Target, the tRNA threonylcarbamoyladenosine biosynthesis protein TsaE from Akkermansiaceae: MSEWYKIFKNGPVLTHSPEEMRELGRRIGKILMPGEVLGVVGELGAGKTHLTQGVMEGLGSSDAAASPTFSLVHEHTDGRLRACHFDFYRLRDESELFGIGWDEYLDGDAVLIVEWANLFPDALPEETSWLLLEHAGECLRRVSLAPAHGADQ

Starting binder, a 90-residue minibinder: SSRRFRALGYMTPREIRERAEEFGLERIFEAESPEELERELRRLAARLSPRELFELSRIINYYGEHFPEEHQEVAARLMEEFLARAEAAR

Backbone model:
């Protein structure tokens, strides 16, 4: 069990600002282990980009997470772990993932951070850690760690 | 929480694009100000069935992350309102 899961041991985490969301991301990124896959899911304005930016900062990357609309993957190799940021937003179907070598990424030891992962959940391994970001009020957001499969059936 | 999680992927990207075109949303999403965006979306929403209002909320969710920053807060608020209204009408 990954050490960073303990951040959620008392249930969901509330954040009160974009900076608190980035700080939560930094806490996660500082203790991520090789090969972990994070599915980052939430509606518009729920904080996905802020959380992801925080994770990259916590890994020690010198560059903020930027996911150009055109690019499916952005690799960060200058932190304590190799990290690959995917945005499934532009995928037409799952086959495009295989075209970029998705299986090789999954077999490697890089950390994979996947926004819009809910569009193709079967493409992610059962061990994926799902972070669900929800609106909880004006500036309030709720971040939950949820099981990847079968939990809400 | 699980219902909201599944609602995030309810419409495929193709379905979203097709419905957005049918609603005429390309022009509305090009509004020059957050106030104009809100006005136009509310005008559209007032004519929609609960099913269509649910679809509108999903379309806003899909496109809104690429709006100018000053438009995103309004879009997020309207998305939440429209979803809640659609759910309440069930």
């Amino acid at each position: 069990m990954s050490e960073w899961y303990k951040i959620f041991k008392n249930g969901p985490v509330l954040t009160h600002s974009p900076e608190e969301m980035r700080e939560l991301g930094r806490r996660i990124g500082k203790i991520l282990m090789p090969g972990e896959v994070l599915g980052v899911v939430g509606e518009l304005g729920a904080g996905k980009t802020h959380l992801t930016q925080g994770v990259m900062e916590g890994l020690g990357s010198s560059d903020a997470a930027a996911s150009p609309t055109f690019s499916l993957v952005h690799e960060h190799t200058d932190g304590r772990l190799r990290a690959c940021h995917f945005d499934f937003y532009r995928l037409r179907d799952e086959s495009e993932l295989f075209g970029i070598g998705w299986d090789e990424y999954l077999d490697g030891d890089a950390v994979l951070i996947v926004e819009w992962a809910n569009l193709f959940p079967d493409a992610l391994p059962e061990e994926t850690s799902w972070l669900l970001l929800e609106h909880a009020g004006e500036c309030l957001r709720r971040v939950s760690l949820a099981p990847a499969h079968g939990a809400d059936q | 929480s699980s219902r909201r999680f599944r609602a995030l992927g309810y419409m495929t990207p193709r379905e979203i694009r097709e419905r957005a075109e049918e609603f005429g949303l390309e022009r509305i999403f090009e509004a020059e100000s957050p106030e104009e965006l809100e006005r136009e979306l509310r005008r559209l929403a007032a004519r929609l069935s609960p099913r269509e209002l649910f679809e509108l909320s999903r379309i806003i969710n899909y496109y809104g992350e690429h709006f100018p920053e000053e438009h995103q807060e309004v879009a997020a608020r309207l998305m939440e309102e429209f979803l809640a209204r659609a759910e309440a009408a069930r």

TsaE belongs to the bacterial machinery that makes a modified base in certain tRNAs. The site on it mixed greasy, aromatic and charged surface. Target Val41 and Trp130 lay on strands, Glu43, Leu44, Tyr89 and Trp116 on loops, and Lys48 on a helix.

In the starting complex, binder Arg4 and Arg58 formed salt bridges with target Glu43, and binder Phe5 packed against target Val41 and Trp130. Binder helix 4 supplied Asn61, Tyr62 and Glu65, which reached target Glu43, Leu44, Tyr89, Trp116 and Lys48. Helix 5 added Ala76, Met79 and Glu80 near Glu43, Leu44 and His135.

Every structure and every binding outcome here was computed from modeled complexes, not measured. Each variant was compared with the running best, the strongest predicted design up to that point.

## Variant 1: Y10W and Q72K

Tyr10, in a binder loop, had no steady target contact. Gln72, on helix 5, only grazed target Leu44. The mutations enlarged one aromatic and gave the other position a positive charge.

Provided Y10W and Q72K were present together, the binder's hold on the target was predicted to loosen. The starting design stayed the running best. The model settled on no reliable pose, so the contacts cannot explain the loss.

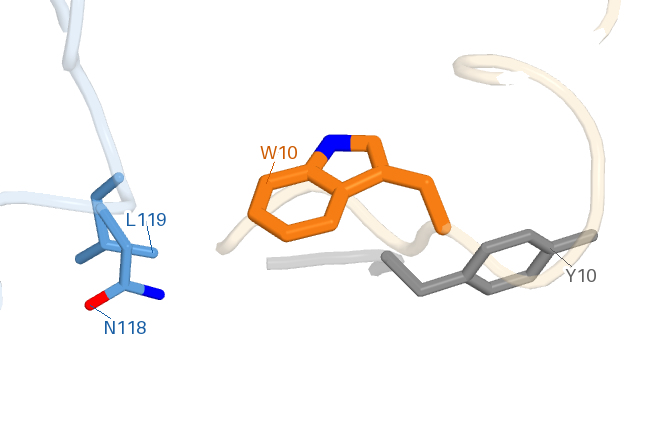
Y10W laid onto the earlier pose near target Asn118 and Leu119, with the old side chain gray, the new one orange and target residues blue. These views use one predicted model apiece and draw its polar contacts as dashes; a bond that most other predictions lack is treated as absent in the text.

## Variant 2: F5W, Y10W and A76I

Y10W returned with two new partners. Phe5, in a loop, packed on target Val41 and Trp130, while Ala76, on helix 5, touched target Leu44.

The variant was predicted to gain affinity for the target, and all three mutations were carried forward. Trp5 now packed on target Trp130 and Leu132, and Ile76 covered His135 as well as Leu44. Trp10 still made no steady contact, and binder Glu65 gave up its salt bridge with target Lys48. The larger nonpolar side chains at 5 and 76 probably helped, though their shares cannot be separated.

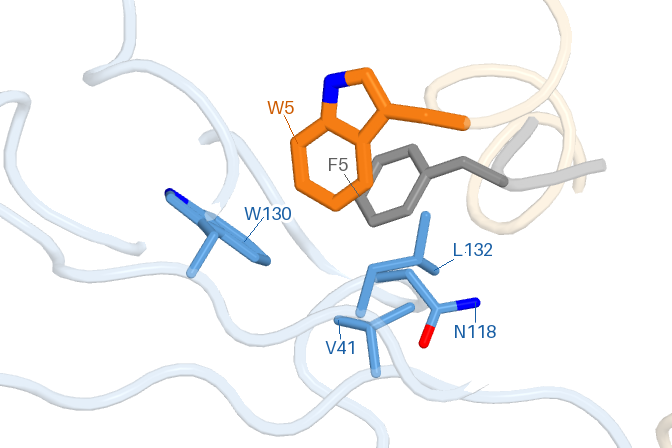
F5W beside target Val41, Asn118, Trp130 and Leu132.

## Variant 3: P13G and M79Q

Pro13, on helix 1, packed on target Leu119 and Phe120. Met79, on helix 5, lay against target Glu43.

Together, P13G and M79Q likely favored complex formation, by the model's estimate, and became part of the running best. The pose shifted. Gly13 formed a backbone-to-backbone hydrogen bond with target Leu119, and the Gln79 side chain bonded to the backbone of Leu44. Trp10 now packed on target Val41, Gly42 and Glu43, while Arg4 lost a salt bridge with Glu134. One plausible contribution is that glutamine can hydrogen-bond at this polar edge, where methionine could only pack.

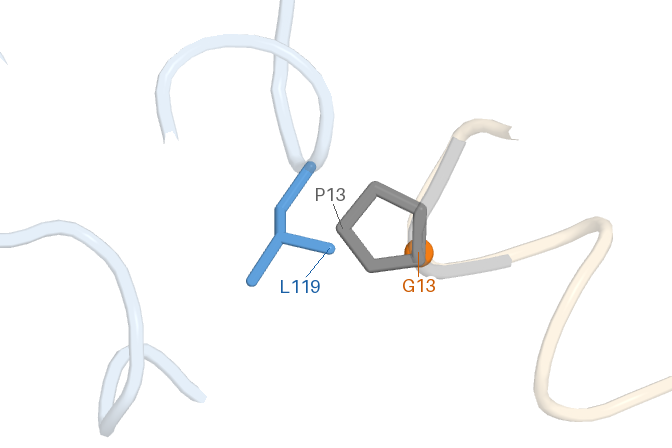
P13G near target Leu119, with the old binder laid onto the new pose.

## Variant 4: W5Y and Y62M

Trp5 packed on target Asn118, Pro121, Trp130 and Leu132. Tyr62, on helix 4, packed on target Tyr89, Trp116 and Leu119, and its backbone hydrogen-bonded to Tyr89.

Introduced into the running best, W5Y and Y62M produced a large predicted loss in binding to the target, and neither was kept. No dependable pose emerged. Both mutations removed aromatic surface from a greasy, aromatic area, which may be why, but the pair does not show which mattered more.

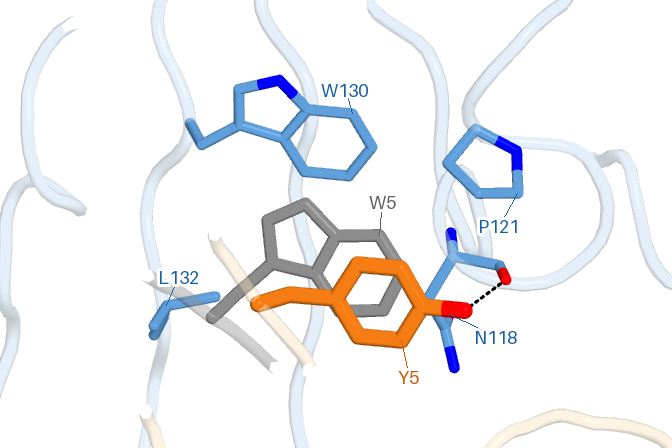
W5Y beside target Asn118, Pro121, Trp130 and Leu132.

## Variant 5: A7L and E70D

Neither Ala7, in a loop, nor Glu70, on helix 5, had a steady target contact. One mutation added nonpolar bulk, and the other shortened an acid.

Provided A7L and E70D were present, the binder's hold was predicted to tighten, and both were carried forward. Leu7 packed on target Asn118 and Trp130, whereas Asp70 still touched nothing. The new nonpolar contact is the likelier source of the gain, although A7L was not tested alone.

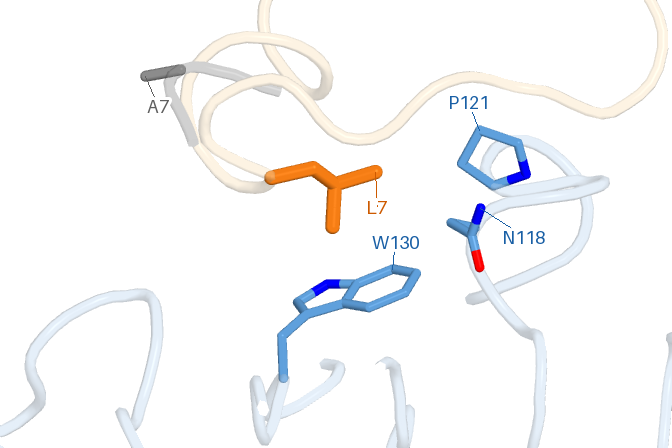
A7L near target Asn118, Pro121 and Trp130, with the old binder laid onto the new pose.

## Variant 6: R4L, H66L and Q72K

Arg4 no longer had a steady target contact. His66, in a loop, packed on target Tyr89, and Gln72 only grazed Leu44.

The variant was predicted to lose much of its affinity for the target, so the running best was unchanged. Without a trustworthy pose, the loss cannot be assigned to any one of the three mutations.

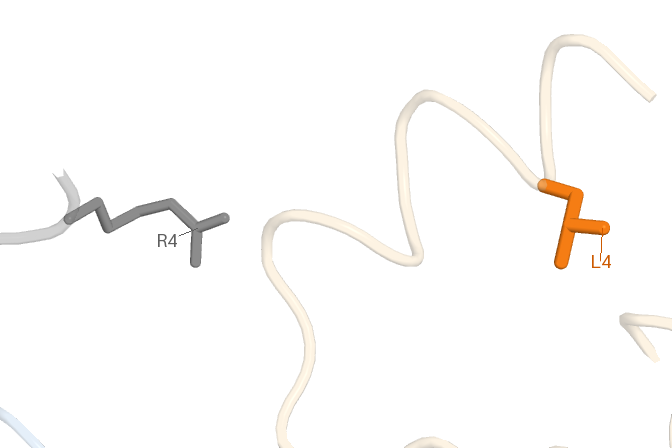
R4L laid onto the earlier pose, with no target residue close enough to be drawn.

## Variant 7: H66L and E80G

His66 packed on target Tyr89. Glu80, on helix 5, packed on target His135 and hydrogen-bonded to it.

H66L and E80G together likely disfavored complex formation, and strongly so in the prediction. They were dropped. Leu66 kept its packing on Tyr89, but Gly80 made no steady contact and the pose shifted. Losing the polar partner for His135 is a reasonable suspect.

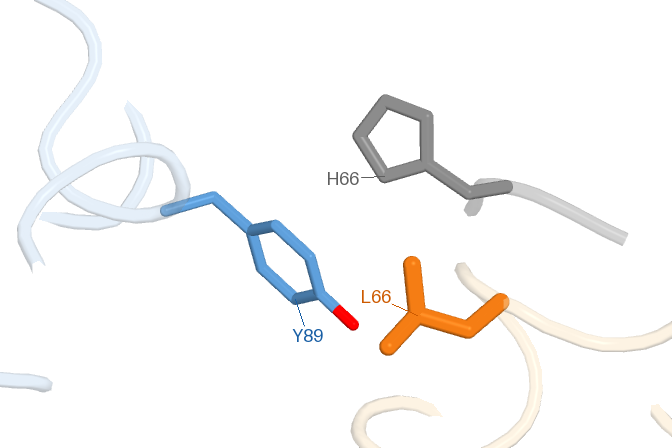
H66L beside target Tyr89.

## Variant 8: A31S and F67L

Ala31 and Phe67 both sat in binder loops without steady target contacts.

Introduced into the running best, A31S and F67L produced a predicted gain in binding to the target, and both were kept. Neither new residue touched the target. Elsewhere, Glu65 regained a hydrogen bond to target Trp116, while Gln79 exchanged its contacts with Leu44 for packing on Glu43. These changes do not clearly explain the gain.

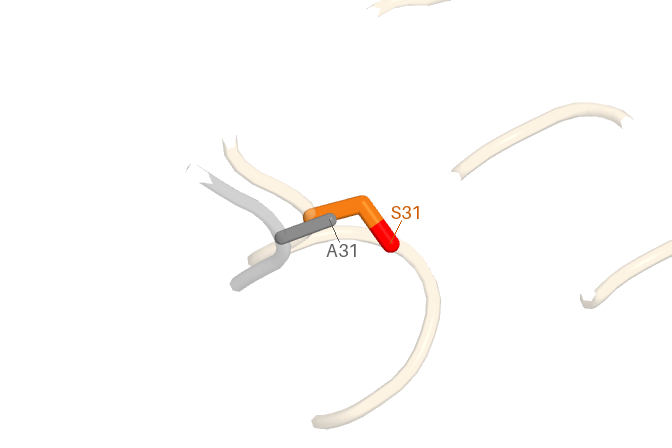
A31S, with no target residue close enough to be drawn.

## Variant 9: S2Y and N61M

Ser2, in a loop, only brushed target Asp122. Asn61, on helix 4, packed on target Glu43, and its side chain hydrogen-bonded to the backbone of Leu44.

Provided S2Y and N61M were present, the binder's hold was predicted to loosen greatly, so the running best stood. Met61 packed on Glu43 and Leu44, but the hydrogen bond was gone. Trp5 also lost its packing on Trp130 as the pose shifted. Methionine's inability to replace asparagine's hydrogen bond probably contributed.

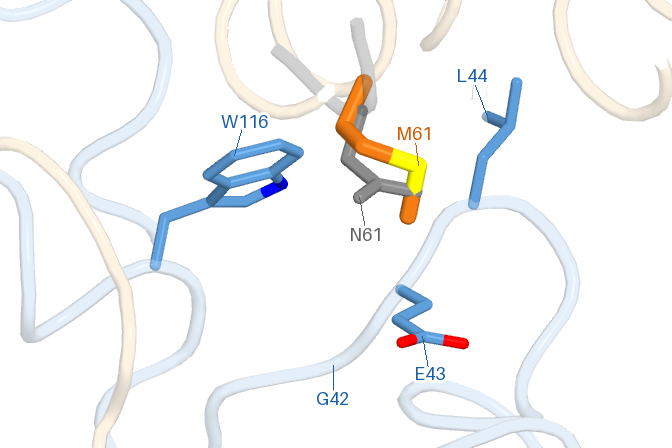
N61M beside target Gly42, Glu43, Leu44 and Trp116.

## Variant 10: E65D and I76V

Glu65, on helix 4, packed on target Tyr89 and Trp116 and hydrogen-bonded to Trp116. Ile76 packed on target Leu44 and His135.

The variant was predicted to lose a great deal of affinity for the target, and neither mutation was adopted. Asp65 still packed on both aromatics but lost the hydrogen bond, and Val76 no longer reached His135. Both side chains were shorter, which may have cost them these contacts.

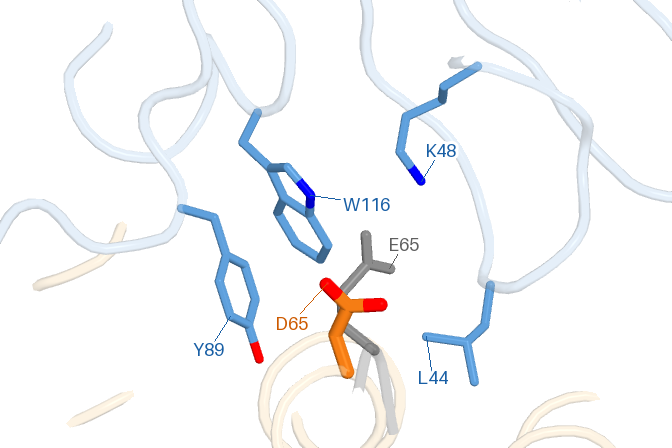
E65D beside target Leu44, Lys48, Tyr89 and Trp116.

## Variant 11: N61Q and E65D

This pair altered two hydrogen-bonding residues on helix 4: Asn61, which bonded to the backbone of target Leu44, and Glu65, which bonded to Trp116. One side chain grew longer and the other shorter.

N61Q and E65D likely disfavored complex formation, with a large predicted loss, and were set aside. No pose was reliable. Each kept its chemical type, so side-chain length may have mattered here.

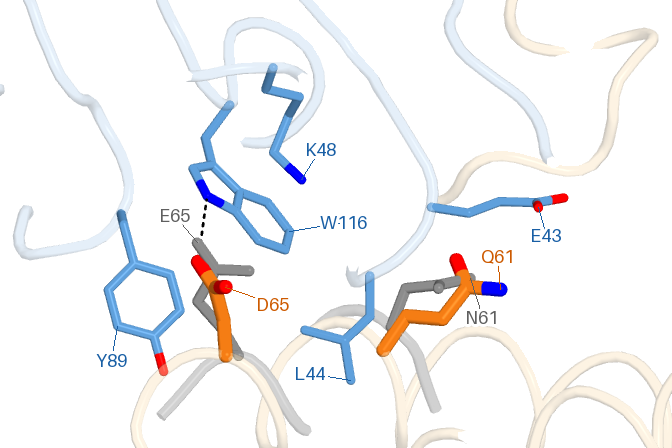
N61Q and E65D near target Glu43, Leu44, Lys48, Tyr89 and Trp116.

## Variant 12: I76V and Q79E

Ile76 covered target Leu44 and His135, and Gln79 packed on target Glu43.

Introduced into the running best, I76V and Q79E produced a large predicted loss in binding to the target, and the running best remained in place. Val76 lost His135. Glu79 gained a hydrogen bond to the backbone of Leu44, but Arg58 lost its salt bridge with Glu43 and Asn61 its bond to Leu44. Placing a negative charge beside target Glu43 was probably unfavorable.

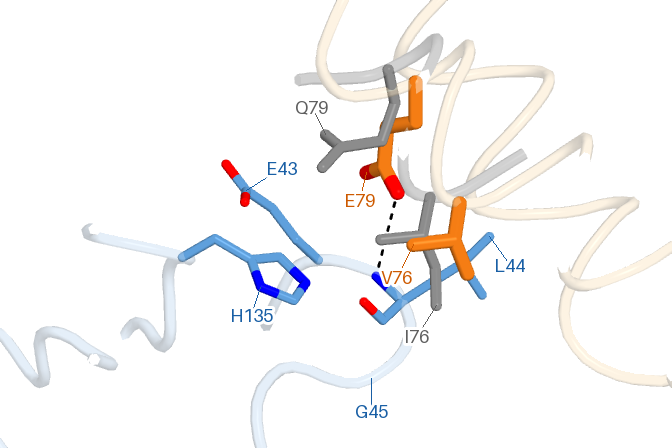
I76V and Q79E near target Glu43, Leu44, Gly45 and His135.

## Variant 13: H66S and Q72H

His66 packed on target Tyr89, and Gln72 now packed on Leu44.

Provided H66S and Q72H were present, the binder's hold was predicted to loosen, though less drastically than in the previous variant. Neither was kept. Ser66 gained hydrogen bonds to Tyr89, and His72 stayed on Leu44, but Glu65 lost its bond to Trp116. Serine's lack of an aromatic ring may have weakened the contact with Tyr89.

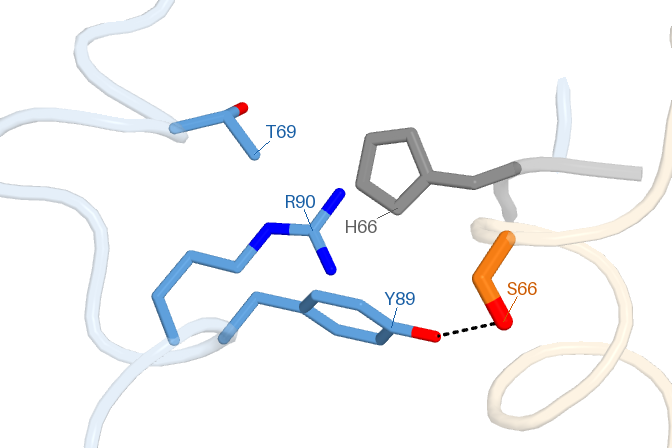
H66S beside target Thr69, Tyr89 and Arg90.

## Variant 14: G64L and Q72E

Gly64, on helix 4, lay close to target Leu44 with only slight contact. Gln72 packed on the same leucine.

The variant was predicted to lose affinity for the target by a wide margin, and the running best did not change. No pose could be trusted. Leucine's bulk may not have fitted where glycine had been, but Q72E also added a negative charge.

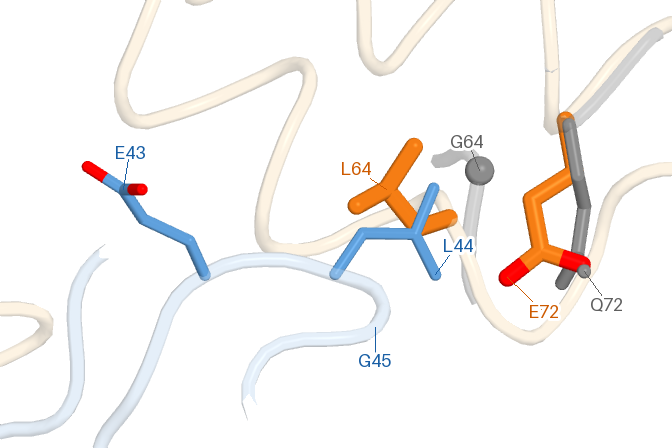
G64L and Q72E laid onto the earlier pose near target Glu43, Leu44 and Gly45.

## Variant 15: W5V and I76L

Trp5 packed on target Pro121, Trp130 and Leu132, and Ile76 on Leu44 and His135.

W5V and I76L likely disfavored complex formation, again with a large predicted loss, and were discarded. Val5 kept only Trp130, while Leu76 held both of its partners. The smaller, nonaromatic side chain at 5 is the more likely cause.

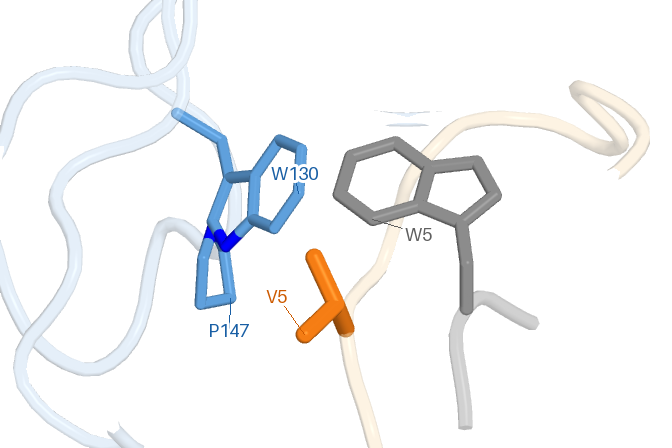
W5V near target Trp130 and Pro147, with the old binder laid onto the new pose.

## Variant 16: R4L, H66L and R90L

Binder Arg4 and Arg90 had no steady target contacts, and His66 packed on target Tyr89.

Introduced into the running best, the three mutations produced a predicted loss in binding to the target, and none was retained. Leu66 still packed on Tyr89, and the other two leucines touched nothing steadily. The contacts leave the loss unexplained.

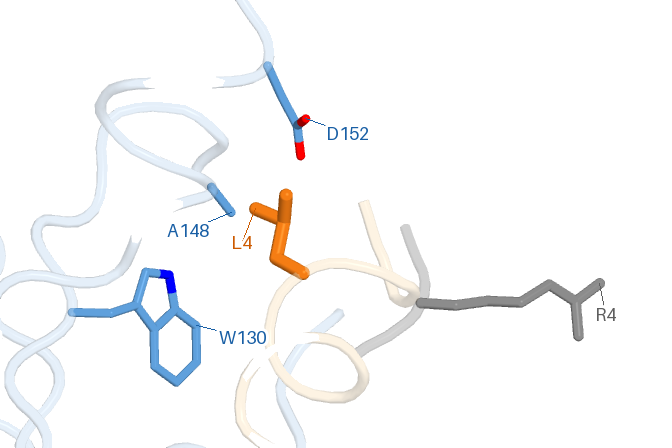
R4L near target Trp130, Ala148 and Asp152, with the old binder laid onto the new pose.

## Variant 17: L7V and G64L

Leu7 now made only a fleeting contact with target Ala146, and Gly64 remained close to Leu44.

Provided L7V and G64L were present, the binder's hold was predicted to loosen severely, so both were rejected. The pose was again unreliable. Added bulk at 64 is a possible cause, but L7V cannot be cleared.

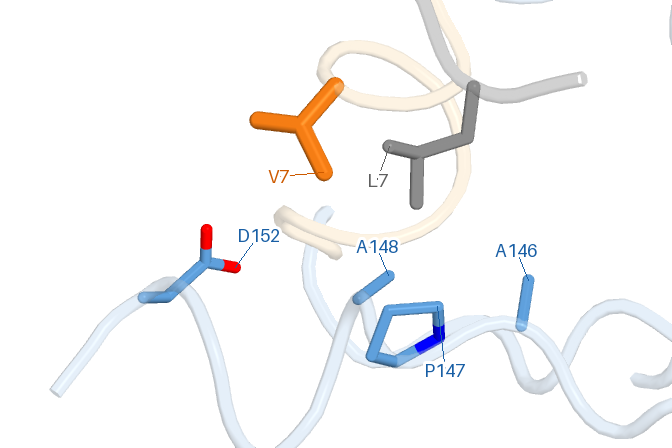
L7V laid onto the earlier pose near target Ala146, Pro147, Ala148 and Asp152.

## Variant 18: S1T, M11F and G64I

Ser1 just reached target Glu126. Met11, in a loop, hydrogen-bonded to target Asn118 through its backbone, and Gly64 sat near Leu44.

The variant was predicted to lose affinity for the target by a large margin and did not replace the running best. No firm pose was found. Bulk at 64 may again have been to blame, though three mutations changed at once.

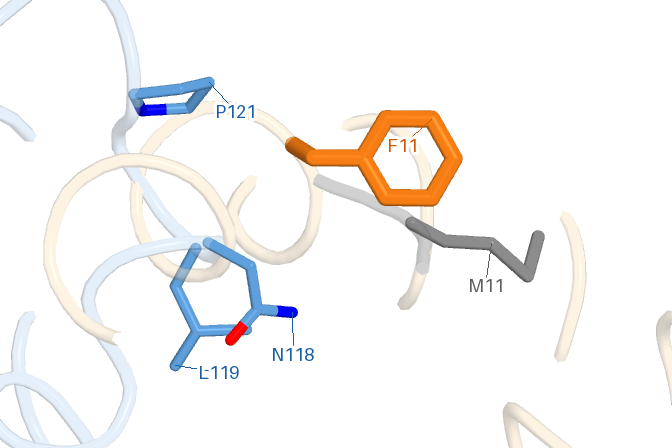
M11F laid onto the earlier pose near target Asn118, Leu119 and Pro121.

## The final design and its lessons

The best design was the one reached at variant 8, carrying F5W, A7L, Y10W, P13G, A31S, F67L, E70D, A76I and M79Q. It was predicted to bind far better than the start.

Final binder: SSRRWRLLGWMTGREIRERAEEFGLERIFESESPEELERELRRLAARLSPRELFELSRIINYYGEHLPEDHQEVAIRLQEEFLARAEAAR

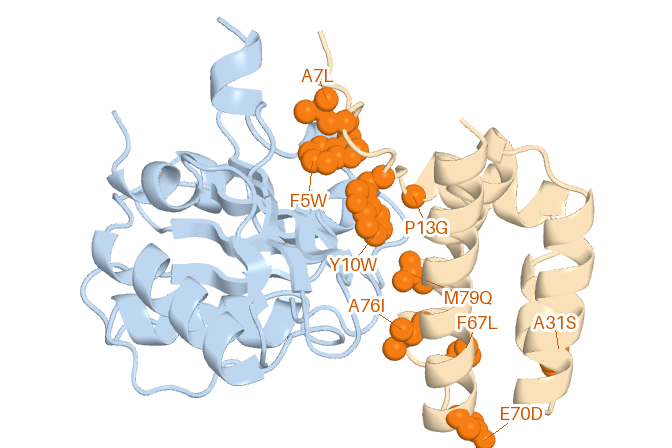
The whole final complex, with the target pale blue, the binder pale orange and the side chains that differ from the start as orange spheres.

The predictions favor a broad aromatic at binder position 5, where tryptophan covered target Pro121, Trp130 and Leu132; variants with tyrosine or valine there fell far behind. Trp10 completed this patch against target Val41, Gly42 and Glu43. Position 76 seems to want isoleucine over Leu44 and His135, since variants with valine or leucine lost ground, always alongside another mutation.

On helix 4, the predictions favor keeping Asn61 for the backbone of Leu44, Glu65 for Trp116, and Tyr62 against Tyr89 and Trp116. Arg58 suits the acidic pair Glu43 and Glu134. Position 79 appears better neutral and polar than acidic beside Glu43, while Glu80 pairs well with His135. His66 is best left facing Tyr89.

What to avoid is bulk at Gly64, shortened or lengthened hydrogen-bonding side chains on helix 4, and new negative charge near Glu43. Most of these mutations were tested in company, so they are guides to the next design, not settled rules.